Interviewer: The target is a putative pterin-4-alpha-carbinolamine dehydratase from Pseudomonadaceae.

Target sequence: MSDAQPSQVQAAAAEESRVSDEELTTLLEQIPDWNIRVRNGVKQLEKVYGFKDFKQALNFVNAVGGMAEKANHHPALLLEWGQVTVTWWSHEIKGLHPRDFQLASRTDELSK

Starting nanobody, numbered sequentially: QVQLQESGGGLVQAGGSLRLSCAASERTIEDFIIGWFRQGPGKEREFAAAIDLVLNKTYYADSVKGRFTISRDNDKNTVYLQMNSLKPDDTAVYYCAAGQTNRRPYYRRVDGYDYWGQGTQVTVSS

Co-folded model of the target and the binder:
Amino acid sequence: MSDAQPSQVQAAAAEESRVSDEELTTLLEQIPDWNIRVRNGVKQLEKVYGFKDFKQALNFVNAVGGMAEKANHHPALLLEWGQVTVTWWSHEIKGLHPRDFQLASRTDELSK
Amino acid sequence: QVQLQESGGGLVQAGGSLRLSCAASERTIEDFIIGWFRQGPGKEREFAAAIDLVLNKTYYADSVKGRFTISRDNDKNTVYLQMNSLKPDDTAVYYCAAGQTNRRPYYRRVDGYDYWGQGTQVTVSS
């Protein structure tokens, strides 16, 4: 029995850590306004939030950034005048983990 | 920002088969829900079938279940509708449509889709 190479072990562990298609169905019900985007084969959770002006959008970006820093897990944030796009995924596993859904839900709470 | 083009329509005798294609351009469809709708003479546009390309799940209207099969071609950015055992009541213009995953609860409804093709005519003679 040959040993797997470290990179093969990391890839297999990453695949097992990613949510399955079955889990996706259940988890997406918890955040129904979020979309799945697929970029370079990586599934990501994405939502666009609207605001009256740039200042309100900036305040939201800072709130999400602060929450992300406390969680030690970070999204992509695109700030535009009156609009913020928030994208969550787990870089190390190149995909989605249940934690991404939890943080997407917390992002929604910050927008209220 | 995705453009959809249907093809494969035509005239067929009852009991026959046709395969419709929905080819997408400008963007890959791998993160959409793709639906097929149809509009018969004097009728409103109605749901026929859909495929959730993220979850790999398919859905069918009761009127076509067992006769129609929706599938995808991963390499060609295309979704197919295989229509078997066709009946005169299947005569309609068939439209494909694309919606983002947050519209998943609305996959049976016209307003669940943001992008639409121009349609292809299917006529089933008796």
């Amino acid at each position: 029995m040959s040993d797997a190479q470290p990179s093969q072990v990391q890839a297999a562990a990453a695949e097992e850590s990613r949510v399955s298609d079955e889990e996706l169905t259940t988890l997406l019900e918890q955040i129904p306004d979020w979309n799945i985007r697929v970029r370079n084969g990586v599934k990501q959770l994405e939502k666009v939030y609207g605001f009256k002006d740039f200042k309100q959008a900036l305040n939201f970006v800072n709130a999400v950034g602060g929450m992300a820093e406390k969680a030690n897990h970070h999204p992509a944030l695109l700030l535009e005048w009156g609009q913020v796009t928030v994208t969550w995924w787990s870089h190390e596993i190149k995909g989605l983990h249940p934690r991404d859904f939890q943080l997407a839900s917390r992002t929604d709470e910050l927008s209220k | 920002q995705v453009q959809l083009q249907e093809s494969g329509g035509g005239l067929v005798q009852a009991g026959g088969s046709l395969r419709l294609s929905c080819a997408a351009s400008e963007r890959t469809i791998e993160d959409f829900i793709i639906g097929w709708f149809r509009q018969g003479p004097g009728k409103e546009r109605e749901f026929a079938a859909a495929i959730d390309l993220v979850l790999n799940k398919t859905y069918y209207a009761d009127s076509v279940k067992g006769r129609f099969t929706i599938s995808r071609d991963n390499d060609k950015n295309t979704v197919y509708l295989q229509m078997n055992s066709l009946k005169p009541d299947d005569t309609a213009v068939y439209y494909c449509a694309a919606g983002q995953t947050n519209r998943r609860p609305y996959y049976r409804r016209v307003d669940g889709y943001d992008y639409w093709g121009q349609g292809t005519q299917v006529t089933v003679s008796s």

Designer: All structures and binding effects here are computed predictions, not measurements.

Interviewer: The binder's V54, in CDR2, rests against target I36 and K43. Would V54M lose grip on the target?

Designer: Yes, its predicted grip loosens sharply from that of the starting design, our reference. The variant has no reliable pose. Methionine's longer side chain may not fit where compact valine sits.

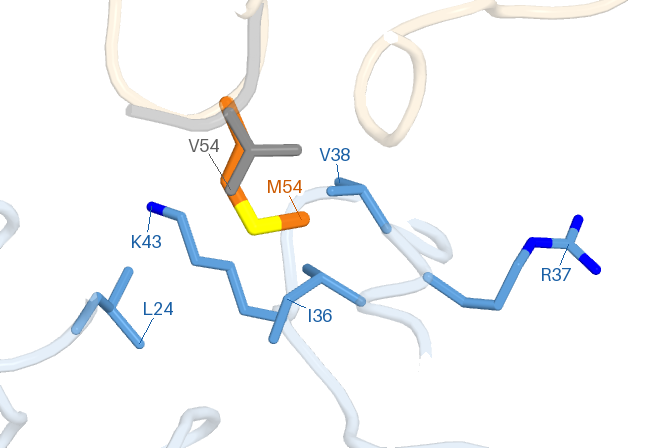
V54M overlaid on the reference pose near target I36 and K43, with the old side chain gray, the new one orange and target residues blue. Each close-up shows one of several predicted models, with close polar atoms joined by dashes; the text follows the consensus of the predictions, so the two can differ.

Interviewer: In CDR1, D31 touches target R37 and V38, forming a salt bridge with the arginine and a hydrogen bond to the valine's backbone. What is expected of D31L?

Designer: Binding is likely much impaired, and no convincing pose emerges. Leucine is similar in size, but its side chain can make neither polar interaction.

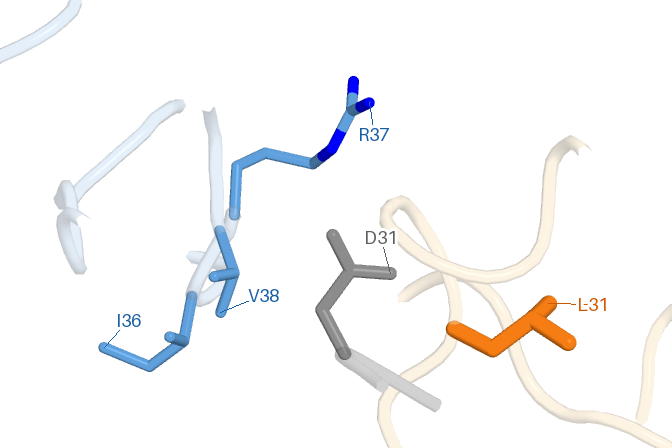
D31L overlaid on the reference pose near target R37 and V38.

Interviewer: L55, in CDR2, leans on L24 of a target helix. How would you categorise L55W?

Designer: Strongly affinity-reducing, by prediction, with the binding mode left uncertain. Tryptophan is also hydrophobic, but its rigid double ring may be too bulky here.

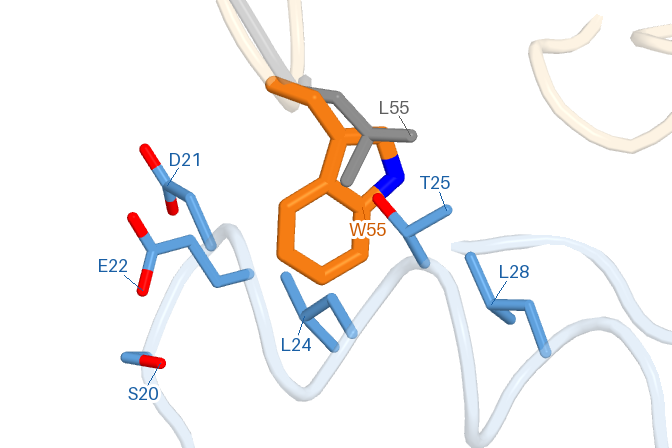
L55W overlaid on the reference pose near target L24 and T25.

Interviewer: Back at the aspartate that pairs with target R37, would D31Q weaken the hold?

Designer: Yes, greatly, in the prediction, and it finds no dependable pose. Glutamine can hydrogen-bond, but it is longer and uncharged, so polarity alone seems insufficient.

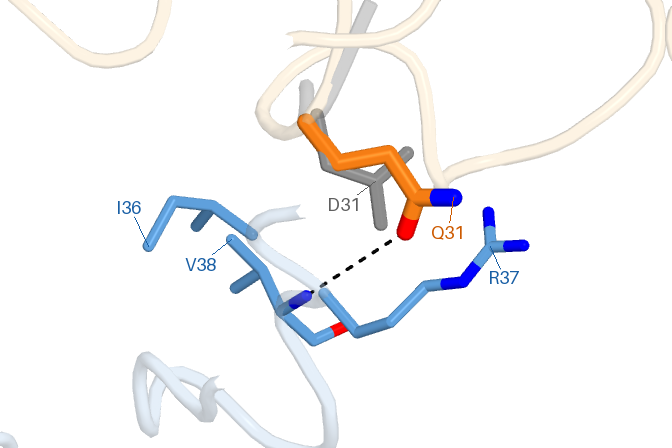
D31Q with target I36, R37 and V38.

Interviewer: P105, in CDR3, makes no lasting contact with the target. What is the outlook for P105Y?

Designer: Binding is likely improved, and this becomes the reference. The tyrosine lies against target P32. Elsewhere, binder N102 gains contact with target W34, while binder V54 loses touch with target K43. Aromatic rings pair well with proline, which may explain the gain, though removing the binder's proline could also relax the loop.

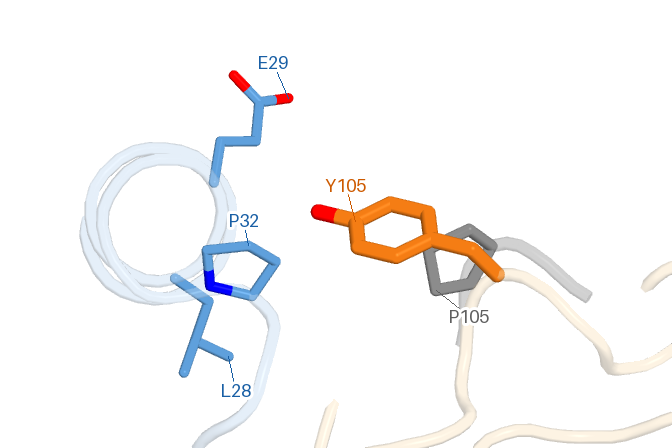
P105Y with target L28, E29 and P32.

Interviewer: Q100, also in CDR3, sits against target N35. Which category fits Q100F?

Designer: It is predicted to be about affinity-neutral, so we keep glutamine. The phenylalanine only grazes target N35, and the backbone of binder N102 loses its hydrogen bond to that residue. Those contacts don't explain why the outcome holds steady.

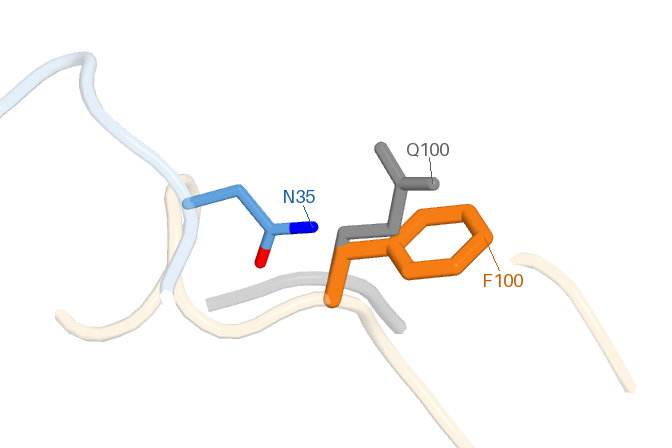
Q100F with target N35.

Interviewer: R27, in CDR1, lies near target R37, another positive charge. Would R27G lose grip?

Designer: Yes, the modelled grip is far looser, with no trustworthy pose. Removing a repulsion would ordinarily help, so the contacts offer no explanation.

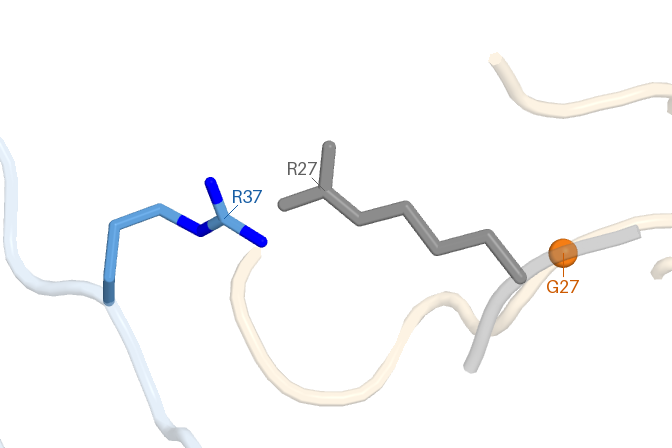
R27G overlaid on the reference pose near target R37.

Interviewer: How should L55H compare with the reference, where the leucine meets target L24?

Designer: Binding is likely far weaker, and its placement is unresolved. Histidine is smaller than tryptophan, but both are flat rings with polar nitrogen. This patch may prefer an aliphatic partner.

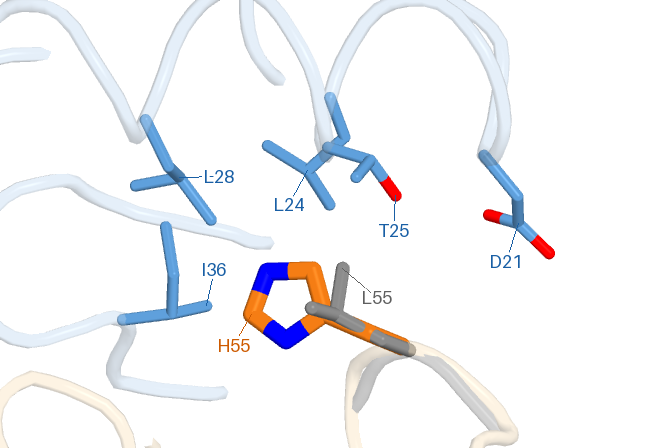
L55H overlaid on the reference pose near target L24, T25 and L28.

Interviewer: How would you class R27T, another replacement of the arginine near target R37?

Designer: Heavily affinity-reducing, as computed, again without a reliable pose. Threonine and glycine both remove the charge and both fare badly. Perhaps the arginine supports the shape of CDR1, but that is conjecture.

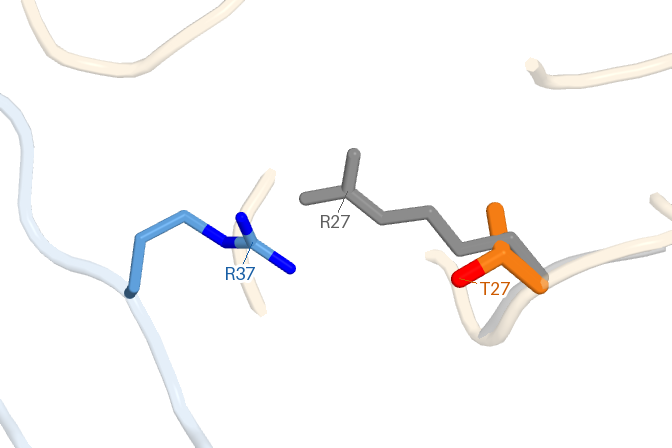
R27T overlaid on the reference pose near target R37.

Interviewer: T101, in CDR3, hydrogen-bonds through its backbone to target N35, and also bonds to the backbone of target I36. Would T101N loosen the grip?

Designer: No, the predicted grip tightens, and the replacement joins P105Y in the reference. Asparagine keeps both bonds, adds another to target N35 and nestles against I36. Its amide reaches farther than threonine's hydroxyl and offers a separate donor and acceptor, which probably suits this strand.

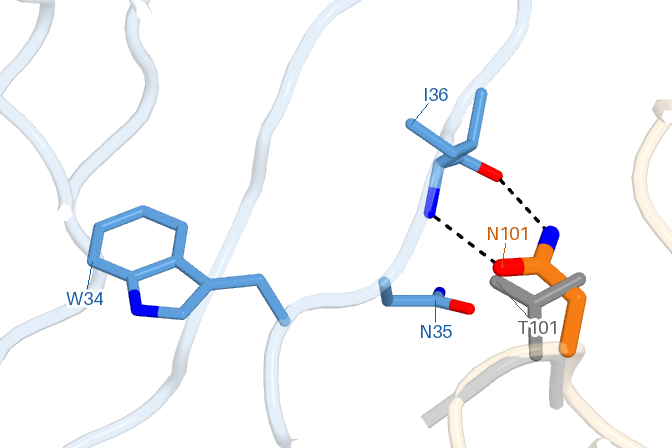
T101N with target W34, N35 and I36.

Interviewer: In this reference, L55 still contacts target L24. What is expected of L55H now?

Designer: Binding is again likely much impaired, with no settled pose. The revised CDR3 apparently cannot compensate for losing leucine's hydrophobic fit.

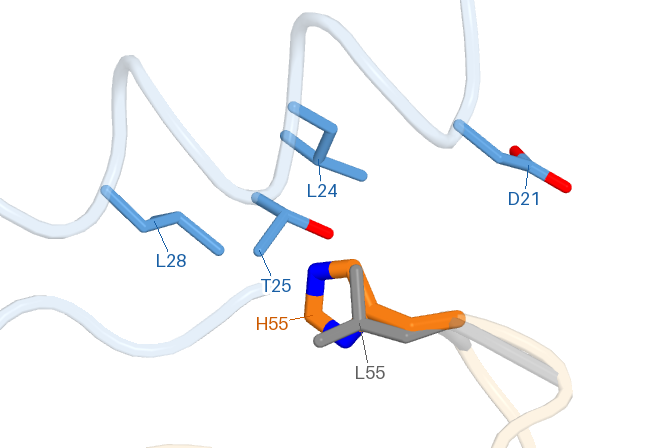
L55H overlaid on the updated reference pose near target D21, L24 and T25.

Interviewer: G99, in CDR3, has no persistent target contact. Where does G99A fall?

Designer: It is predicted to be affinity-enhancing, and is carried forward. Alanine makes no persistent contact either, so the interface doesn't account for the gain. Its methyl group may restrain the loop in a useful shape.

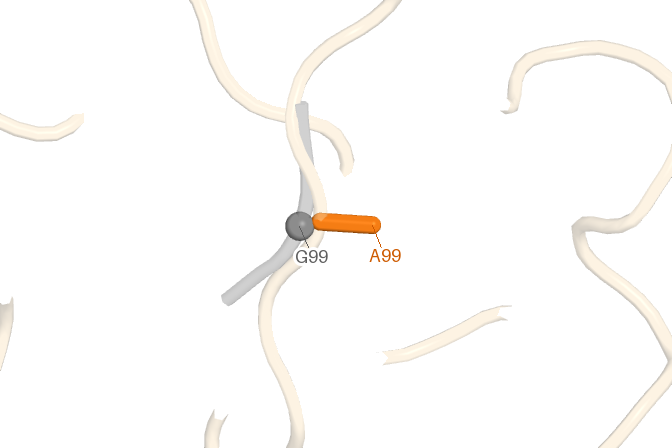
G99A, with no target residue close enough to be drawn.

Interviewer: N102, in CDR3, touches target W34 and N35, and its backbone hydrogen-bonds to the latter. Would N102T lose hold?

Designer: Yes, its expected hold is much weaker. Threonine still touches target N35, but the W34 contact and the backbone bond disappear. Branching so near the main chain may disturb the loop's alignment with the target.

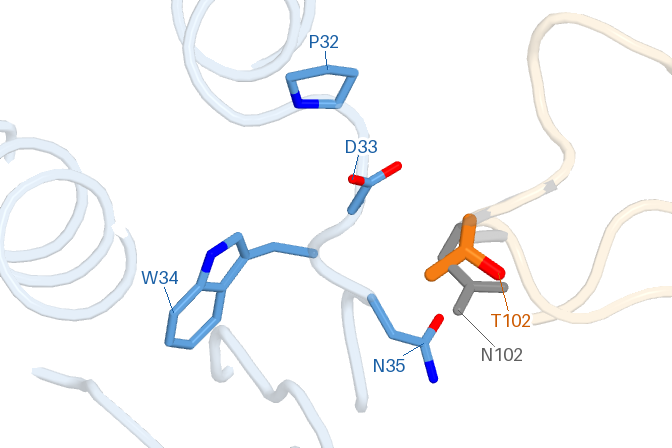
N102T with target D33, W34 and N35.

Interviewer: D31 still has its salt bridge to target R37 and its contacts with target V38. How does D31E compare?

Designer: Binding is likely far poorer than the reference's. Glutamate keeps the salt bridge and the bond to the target's V38 backbone, but neither it nor binder E30 now packs against that valine. New contacts, from binder L55 to target T25 and binder N102 to the target's D33 backbone, don't make up for it. The extra methylene may push CDR1 away. Together with leucine and glutamine, this suggests that both charge and length matter.

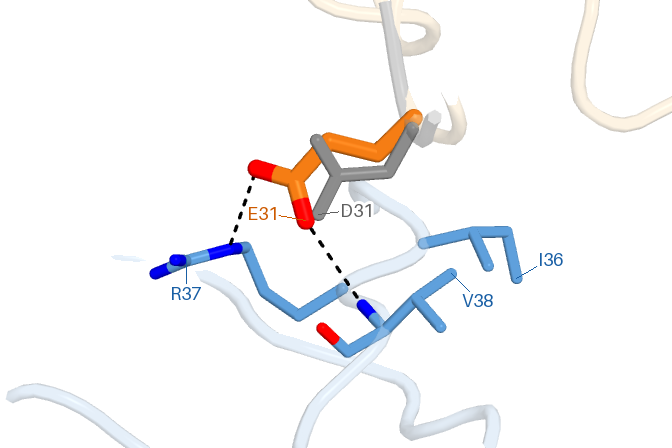
D31E with target I36, R37 and V38.

Interviewer: N101 lies against target N35 and I36, hydrogen-bonding to both. What category does N101G get?

Designer: Strongly affinity-reducing, in the prediction, with no credible pose. Glycine removes the amide and adds flexibility, probably unsettling a central anchor.

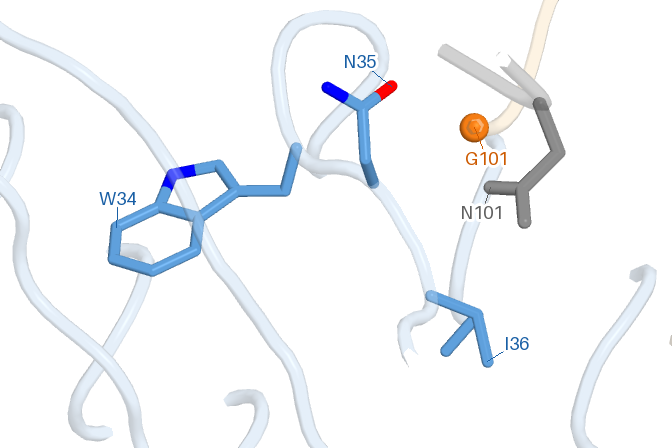
N101G with target W34, N35 and I36.

Interviewer: E30, in CDR1, rests on target V38. Would E30G loosen the grip?

Designer: Yes, the computed grip is plainly looser, though the loss is smaller than for the replacements at 31. Glycine makes no sustained target contact. Glutamate's carbon chain presumably helps cover the valine.

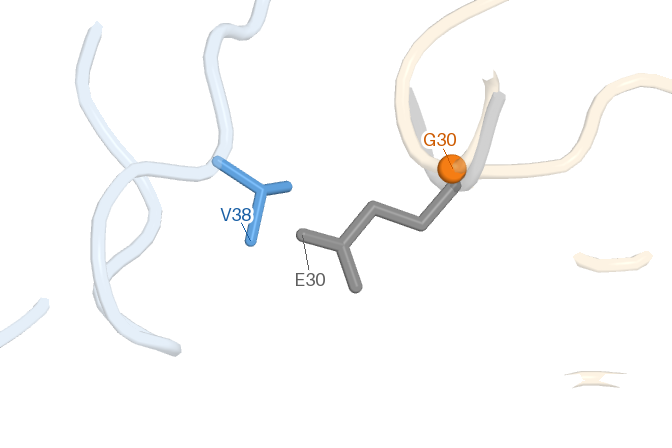
E30G with target V38.

Interviewer: What is the forecast for N101V, at the asparagine bonded to target N35 and I36?

Designer: Binding is likely severely impaired, and the pose is uncertain. Valine resembles the original threonine in shape but lacks its hydroxyl. Like glycine, it cannot make side-chain hydrogen bonds, which this position appears to need.

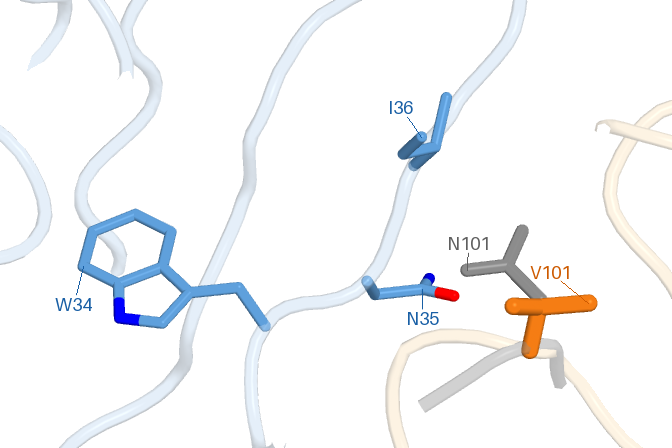
N101V overlaid on the reference pose near target N35 and I36.

Interviewer: Which design comes out best overall?

Designer: G99A+T101N+P105Y, predicted to bind far better than the start, with a confidently modelled interface.

Its sequence: QVQLQESGGGLVQAGGSLRLSCAASERTIEDFIIGWFRQGPGKEREFAAAIDLVLNKTYYADSVKGRFTISRDNDKNTVYLQMNSLKPDDTAVYYCAAAQNNRRYYYRRVDGYDYWGQGTQVTVSS

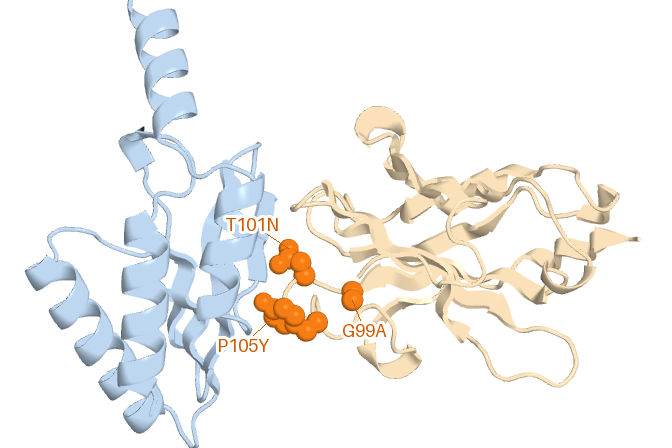
The final complex, with the target pale blue, the binder pale orange and the side chains of G99A+T101N+P105Y as orange spheres.

Interviewer: What does this target want from a binder?

Designer: The predictions favor close hydrogen bonding along the target stretch from W34 to V38. Binder N101 and N102 meet it with short amide side chains and backbone bonds, while D31 supplies a short acid for target R37, and E30 covers target V38.

They also favor modest aliphatic side chains in CDR2, with V54 against target I36 and K43, and L55 against target L24. In CDR3, they favor Y105 on target P32 and alanine over glycine at 99. In the final model, binder R104 also touches target L28 and bonds to the backbone of P32 and W34, and binder N56 bonds to target D21, though no variant tests either.

The predictions argue against lengthening 54, putting rings at 55, neutralising or extending 31, threonine at 102, and stripping the side chain from 30 or the polar group from 101. They also favor keeping R27, despite the like charge beside it.